Side-chain changes in a minibinder against a DUF5667 domain-containing protein

The target is a DUF5667 domain-containing protein from Ignavibacteriota.

Target sequence: MKFINSLIAIVFLSLSLTYAQNSVSPDNTLIKYYSAFLSLNLTHALDEARIIYHLSKEPSFRKDLMENEINKINQRIKDANADIANIIINTTDSKKNEIDKSLKSIDEHLAQVILDINAIHLKLKNDESISKLISDIYAQIDKAENKDHLELKRILNLKSSEDPLLVIPE

Starting binder sequence: LEELKEILSRLPRRQAYEFLRNLKRGKDYIIDRMEFRRYMGLDDDPDAEERIERTRRLKRRFFRELVEVVEN

Here is the predicted structure of the unmutated complex.
């Protein structure tokens, strides 16, 4: 009973939010999707960072496998930066001022991820441990998504950003 | 679906294709998680494979309609 009621409430809430979004500015609708894409890219990058961390602890650690996984994280960061740019383009000037601090913080965290990736390449060349850098990559992405992006969503009133990721089209 | 068709119709063609790519990646991620859960034994529903395949069919039809909007 509770599970069924929860599903009905989730479906109803999703329909209500969709209706409200259609009654509001088209820019807010685009921001909803670009914010969902940003969350997807950063969440996927967190998953990949966990995989890399476990690979780095294996006795028969393979550099080619590590390079492939690091390239995936690098691509996720590029895609995340594109999502941020699309959020900015579709945000009103007054709202841009309100989210500026969060945007700068996200940018700094993602820039640090790129620096950490570059440092990992050097350490792999020198057969040095990379686990500390991998942990920092995870921490930086986690702060970008679960702190700064969350605050950005609060300011932009994007409560339903996860719904596009969980809804299966009928 | 009508919301997405409206968005795609007003975006420049290059941006519309990029938007579709991102949306597809999001739906593919959901399917990948469903398959991963089944592989790990976290989803022992006897209908799990059919549910995954039905989701793939719906996704393909869904994106076919959206691609038509971008290309027309």
């Amino acid at each position: 009973m509770k599970f069924i009621n929860s599903l009905i409430a989730i479906v109803f809430l999703s329909l209500s939010l969709t209706y409200a979004q259609n009654s509001v500015s088209p820019d807010n609708t685009l921001i909803k999707y670009y914010s969902a894409f940003l969350s997807l890219n950063l969440t996927h990058a967190l998953d990949e960072a966990r995989i890399i961390y476990h690979l780095s602890k294996e006795p028969s650690f393979r550099k080619d496998l590590m390079e492939n996984e690091i390239n995936k994280i690098n691509q996720r960061i590029k895609d995340a930066n594109a999502d941020i740019a699309n959020i900015i383009i579709n945000t009103t000037d007054s709202k841009k001022n309100e989210i500026d601090k969060s945007l700068k913080s996200i940018d700094e965290h993602l820039a640090q991820v790129i620096l950490d990736i570059n440092a990992i390449h050097l350490k792999l060349k020198n057969d040095e441990s990379i686990s500390k850098l991998i942990s920092d990559i995870y921490a930086q992405i986690d702060k970008a998504e679960n702190k700064d992006h969350l605050e950005l969503k609060r300011i932009l009133n994007l409560k339903s950003s996860e719904d596009p990721l969980l809804v299966i089209p009928e | 679906l009508e919301e997405l068709k409206e968005i795609l119709s007003r975006l420049p063609r290059r941006q519309a294709y990029e938007f579709l790519r991102n949306l597809k990646r999001g739906k593919d991620y959901i399917i990948d998680r469903m398959e991963f859960r089944r592989y790990m034994g976290l989803d022992d529903d006897p209908d799990a494979e059919e549910r995954i395949e039905r989701t793939r069919r719906l996704k393909r039809r869904f994106f076919r309609e959206l691609v038509e909007v971008v290309e027309n």

All structures and binding outcomes here are computed predictions, not experimental measurements.

The first mutant combines L11F, in a binder loop, with F19H, in helix 2, and ranks worse than the starting design, which remains the baseline. Binder Phe19 lies against target Tyr33, Tyr34 and Phe37, whereas binder Leu11 only grazes target Tyr34. The mutant cannot be placed reliably on the target. A smaller, more polar histidine probably suits this aromatic patch poorly, although either change could be responsible.

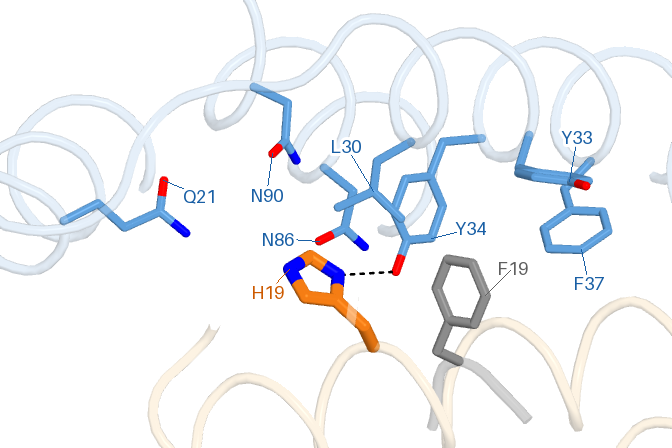
F19H is shown with target residues including Tyr33, Tyr34 and Phe37, with the old side chain gray, the new one orange and the target's residues blue. Dashes in these pictures mark polar contacts in a single prediction; the discussion ignores those that don't recur across predictions.

With R33Q in helix 2 and F62V in helix 3, the modelled interaction stays about the same, and the baseline is kept. Binder Arg33 brushes target Asp47, while glutamine finds no lasting partner. Valine rests on target Pro169 as the phenylalanine does, suggesting that this contact needs no large ring. Binder Arg61 loses its hydrogen bond to the backbone of target Glu170.

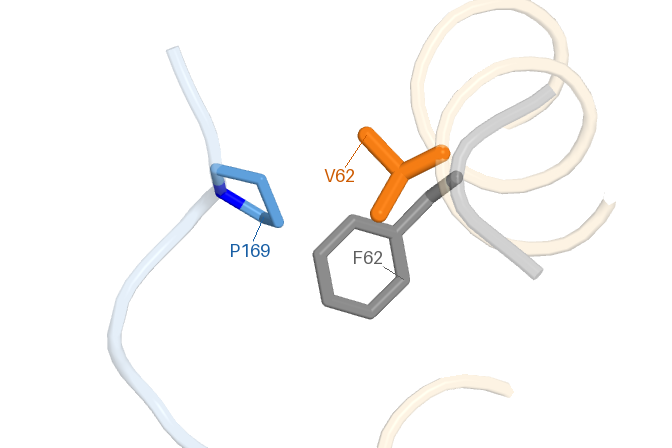
F62V is shown beside target Pro169.

Q15V, in helix 2, ranks level with the baseline and is not adopted. The glutamine has no stable contact with the target, and valine only just reaches target Tyr34, probably burying too little surface to matter.

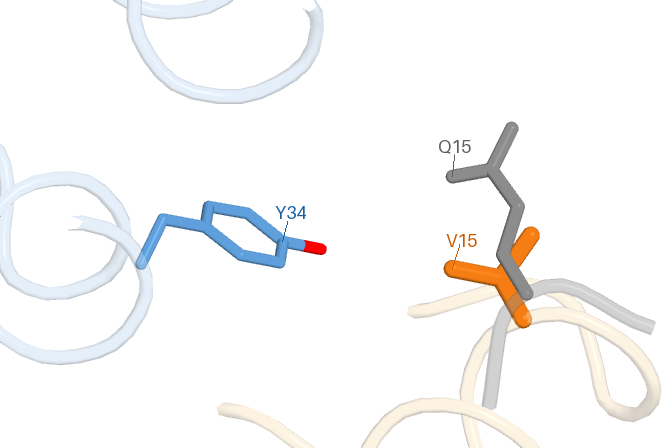
Q15V is shown near target Tyr34.

The helix 2 pair L23S and I30Y is predicted to bind worse, so the baseline stands. Binder Leu23 sits against target Tyr33 and Phe37, and binder Ile30 against target Leu165 and Leu166. The mutant has no dependable binding position. Serine removes hydrophobic surface and tyrosine may crowd the leucines, but their effects cannot be separated.

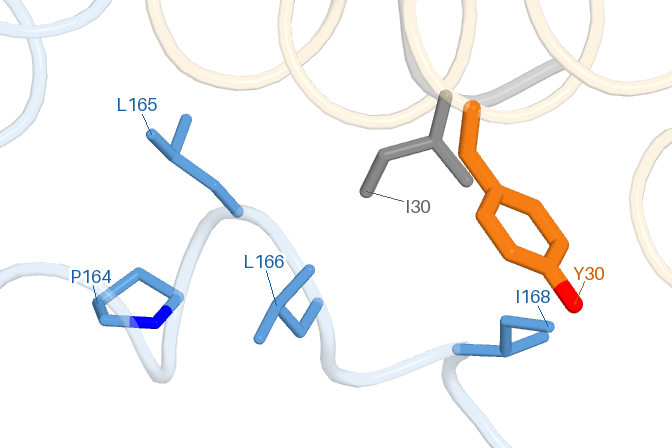
I30Y is shown with target Pro164, Leu165, Leu166 and Ile168, with the mutant laid onto the earlier design's pose.

N22A in helix 2 and K59Y in helix 3 are together computed to be favorable, and both enter the baseline. Binder Asn22 touches target Phe37, while alanine touches both Phe37 and Tyr34. Binder Lys59 has no regular partner, but tyrosine reaches target Leu165. The binder shifts, bringing its Leu11 against target Leu30. A small nonpolar residue may let helix 2 settle onto the aromatic patch, and the new ring may bury extra surface, so the credit belongs to the pair.

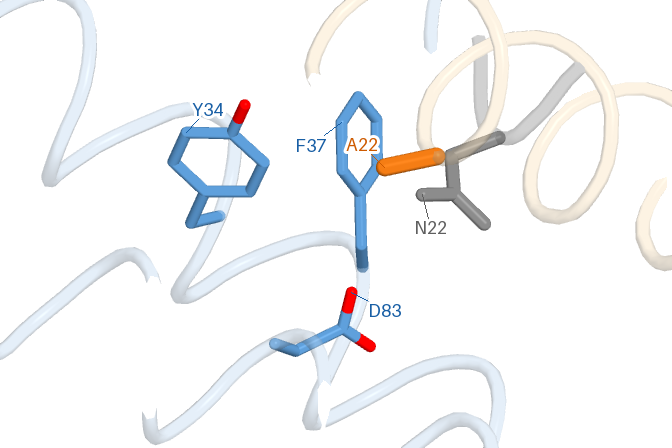
N22A is shown with target Tyr34, Phe37 and Asp83.

The next mutant carries G26S and Y29I in helix 2 and D45S in a loop. The modelled interaction gets stronger, and all three carry forward. Binder Gly26 scarcely meets target Phe37 and Leu40, whereas serine fits against Phe37. Isoleucine keeps the tyrosine's contacts with target Leu40 and His44 and adds Asn41 as the pose adjusts. Binder position 45 makes no sustained contact in either form. Closer packing along helix 2 is a plausible explanation, though no change is tested alone.

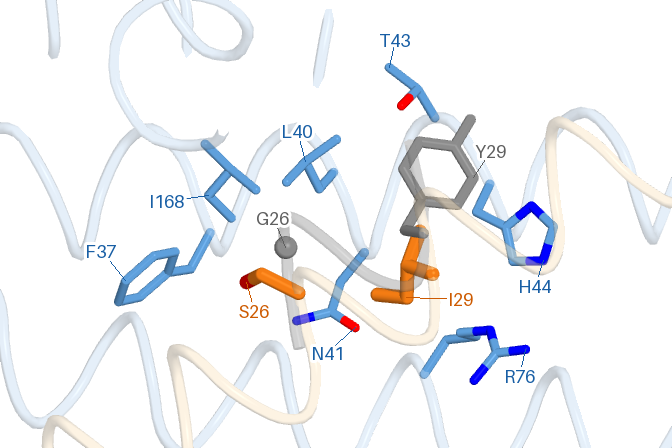
Y29I and G26S are shown with target residues including Phe37, Leu40, Asn41 and His44.

F19G, in helix 2, ranks far worse and is discarded. In the baseline, binder Phe19 nestles among target Leu30, Tyr33, Tyr34 and Phe37. With glycine there, no reliable complex emerges. This single change shows how much the prediction depends on Phe19: glycine presumably leaves the hydrophobic patch uncovered, and its flexibility may also loosen the helix.

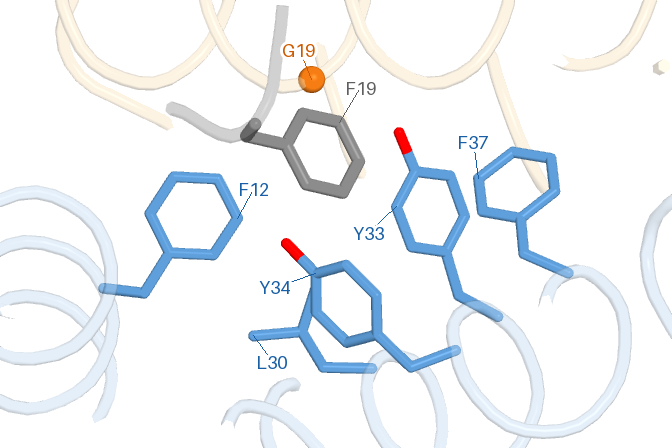
F19G is shown with target residues including Leu30, Tyr33, Tyr34 and Phe37.

R25Y, also in helix 2, is expected to reduce affinity, leaving the baseline unchanged. Binder Arg25 lies along target Asp79 and forms salt bridges with Asp79 and Asp83. Tyrosine holds no target contact, and in the shifted pose binder Glu3 loses its links to target Lys32 and Tyr33. The cost could come from the missing charge, from a bulky ring ill suited to this polar surface, or from the shift. This mutant alone cannot distinguish them.

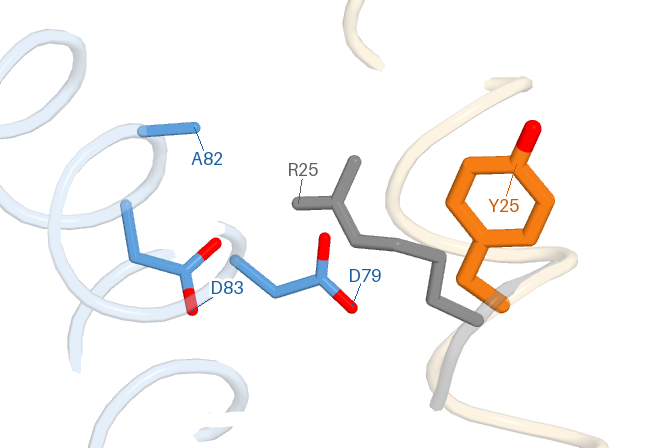
R25Y is shown with target Asp79, Ala82 and Asp83.

Combining R38Y in helix 2 with L58Q in helix 3 gives a mutant that is predicted to bind better and becomes the baseline. Neither side chain at binder position 38 engages the target. Binder Leu58 also lacks a consistent contact at this stage, but glutamine leans on target Ile168 in an altered pose. Glutamine may suit a partly exposed site, offering methylene groups for packing and a polar tip for water, though an indirect effect of R38Y remains possible.

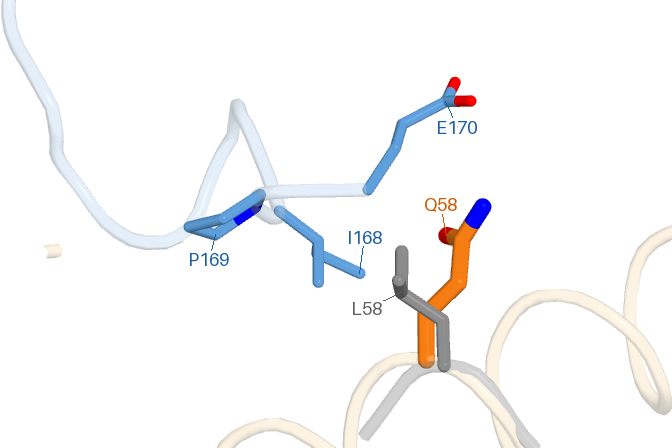
L58Q is shown with target Ile168, Pro169 and Glu170, with the earlier binder laid onto the mutant's pose.

Q15V and R25T in helix 2, together with F62Q in helix 3, leave predicted binding essentially unchanged, and the baseline stays. Valine gives up the glutamine's faint contact with target Tyr34. Threonine exchanges the salt bridges to target Asp79 and Asp83 for glancing contacts with Asn41, Arg76 and Asp79. Binder position 62 still meets target Pro169. These could be three harmless changes, or gains and losses that cancel.

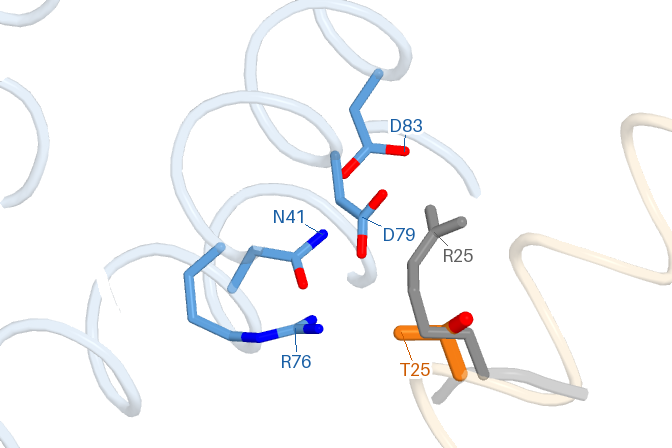
R25T is shown with target Asn41, Arg76, Asp79 and Asp83.

When Q15V and F62Q are made without R25T, the modelled interaction gets weaker, and the pair is dropped. Valine again misses target Tyr34, while binder position 62 moves from target Pro169 to Leu165. Hydrogen bonds disappear between binder Glu18 and target Asn86, and between binder Tyr59 and the backbone of target Leu165. Since Q15V alone is neutral in the starting design, suspicion falls on the polar glutamine among nonpolar target residues, although the baseline differs from that earlier test.

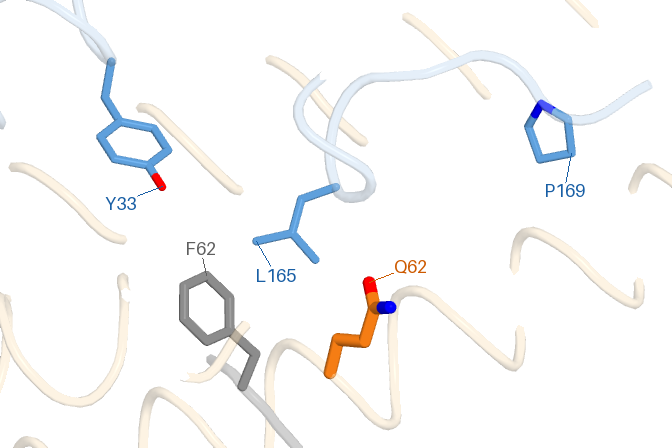
F62Q is shown with target Tyr33, Leu165 and Pro169.

R25T by itself is expected to enhance affinity and joins the baseline. The salt bridges to target Asp79 and Asp83 again give way to marginal contacts, while the binder shifts so that its Glu3 and Ile7 meet target Tyr33. Both threonine and tyrosine lose these bridges, so that loss alone cannot explain R25Y. A compact side chain may let the binder seat better, and exposed salt bridges often contribute little. The result also suggests that opposing effects cancel in the mutant combining R25T with Q15V and F62Q.

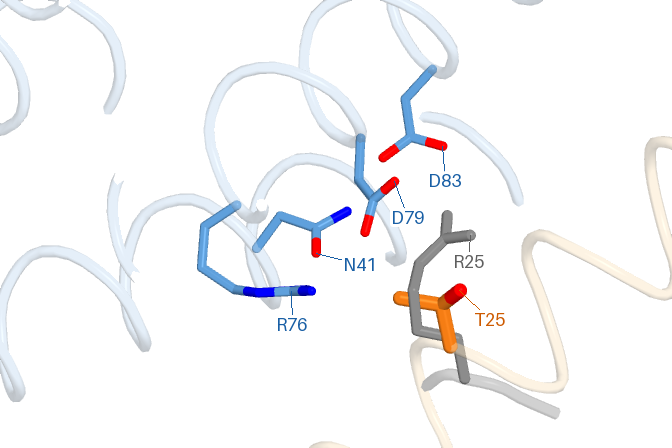
R25T is drawn among target Asn41, Arg76, Asp79 and Asp83.

R37A, in helix 2, is computed to be unfavorable and is not kept. Neither arginine nor alanine makes a persistent target contact here, and binder Ser26 and Lys27 even gain contacts with target Leu165. The contacts do not explain this result.

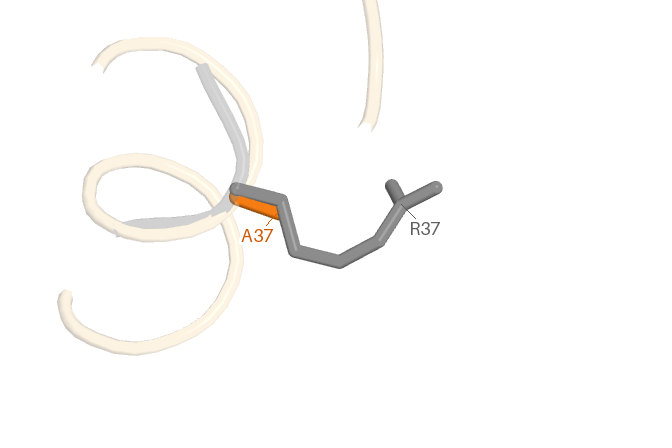
R37A is shown with the earlier binder laid onto the mutant's pose and no target residue near enough to draw.

A mutant with L11I in the loop and L23A in helix 2 is predicted to bind far worse, so both leucines stay. Binder Leu11 rests against target Leu30, which isoleucine hardly reaches. Alanine at binder position 23 still touches target Phe37 but offers much less surface. The pose moves, and binder Glu3 and Ile7 lose hold of target Tyr33. Thinner hydrophobic packing is the likely cause, with each change's share unknown.

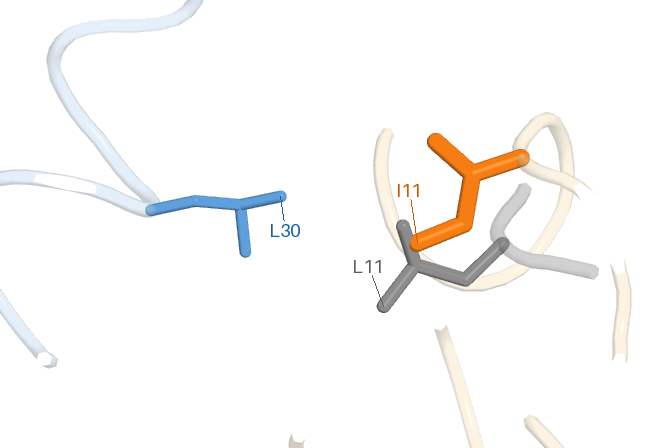
L11I is shown beside target Leu30.

K27Q, in helix 2, ranks better and is carried forward. Binder Lys27 contacts target Ile168 and donates a hydrogen bond to the backbone of target Pro169, whereas glutamine has no settled partner. In the shifted pose, binder Ile30 gains target Leu40 and binder Glu3 bonds to target Thr29, while binder Glu3 and Ile7 part from target Tyr33. The new seating may be more favorable overall, but these exchanges give no clear reason.

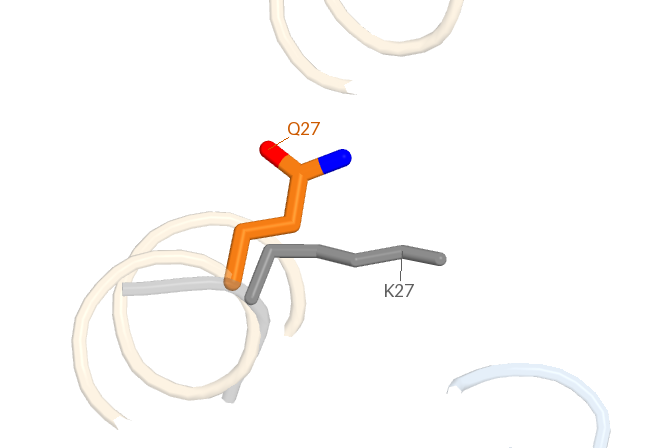
K27Q is shown with the earlier binder laid onto the mutant's pose and no target residue within drawing range.

This mutant is the best design overall and ranks far better than the start, with a confidently predicted interface. It carries N22A, R25T, G26S, K27Q, Y29I, R38Y, D45S, L58Q and K59Y.

Final binder sequence: LEELKEILSRLPRRQAYEFLRALKTSQDIIIDRMEFRYYMGLDDSPDAEERIERTRRQYRRFFRELVEVVEN

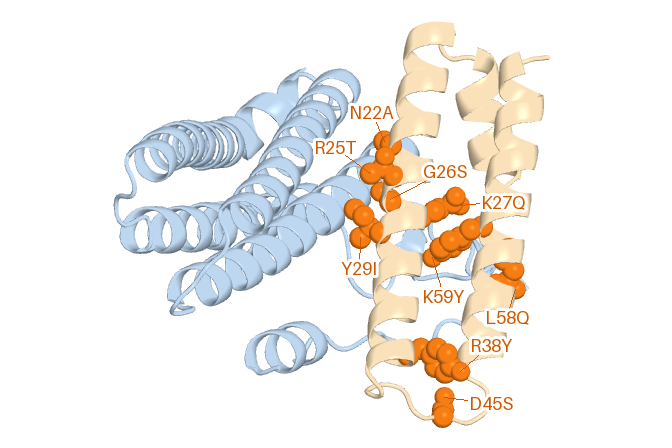
The final complex is shown with the target pale blue, the binder pale orange and the side chains that differ from the start as orange spheres.

The predictions favor a binder that covers target Leu30, Tyr33, Tyr34 and Phe37 with hydrophobic side chains. Binder Phe19 has the clearest support, with Leu11 and Leu23 supported jointly, and Leu4 and Ile7 extending the contact along helix 1. Small residues at binder positions 22 and 26 fit around target Phe37, and compact threonine is preferred to arginine or tyrosine at binder position 25. Farther along, binder Ile29 and Ile30 supply aliphatic surface for target Leu40, His44 and Leu165. Binder Gln58 meets target Pro169, and binder Tyr59 hydrogen-bonds to the backbone of target Leu165, though neither is tested alone.

The predictions argue against removing the ring of binder Phe19 and, less certainly, against shrinking binder Leu23 or making binder positions 19 or 62 polar. They also favor keeping binder Arg37 and using glutamine at binder position 27, for reasons the contacts leave open. Overall, they favor close hydrophobic packing on the target's aromatic patch over preserving every salt bridge or hydrogen bond.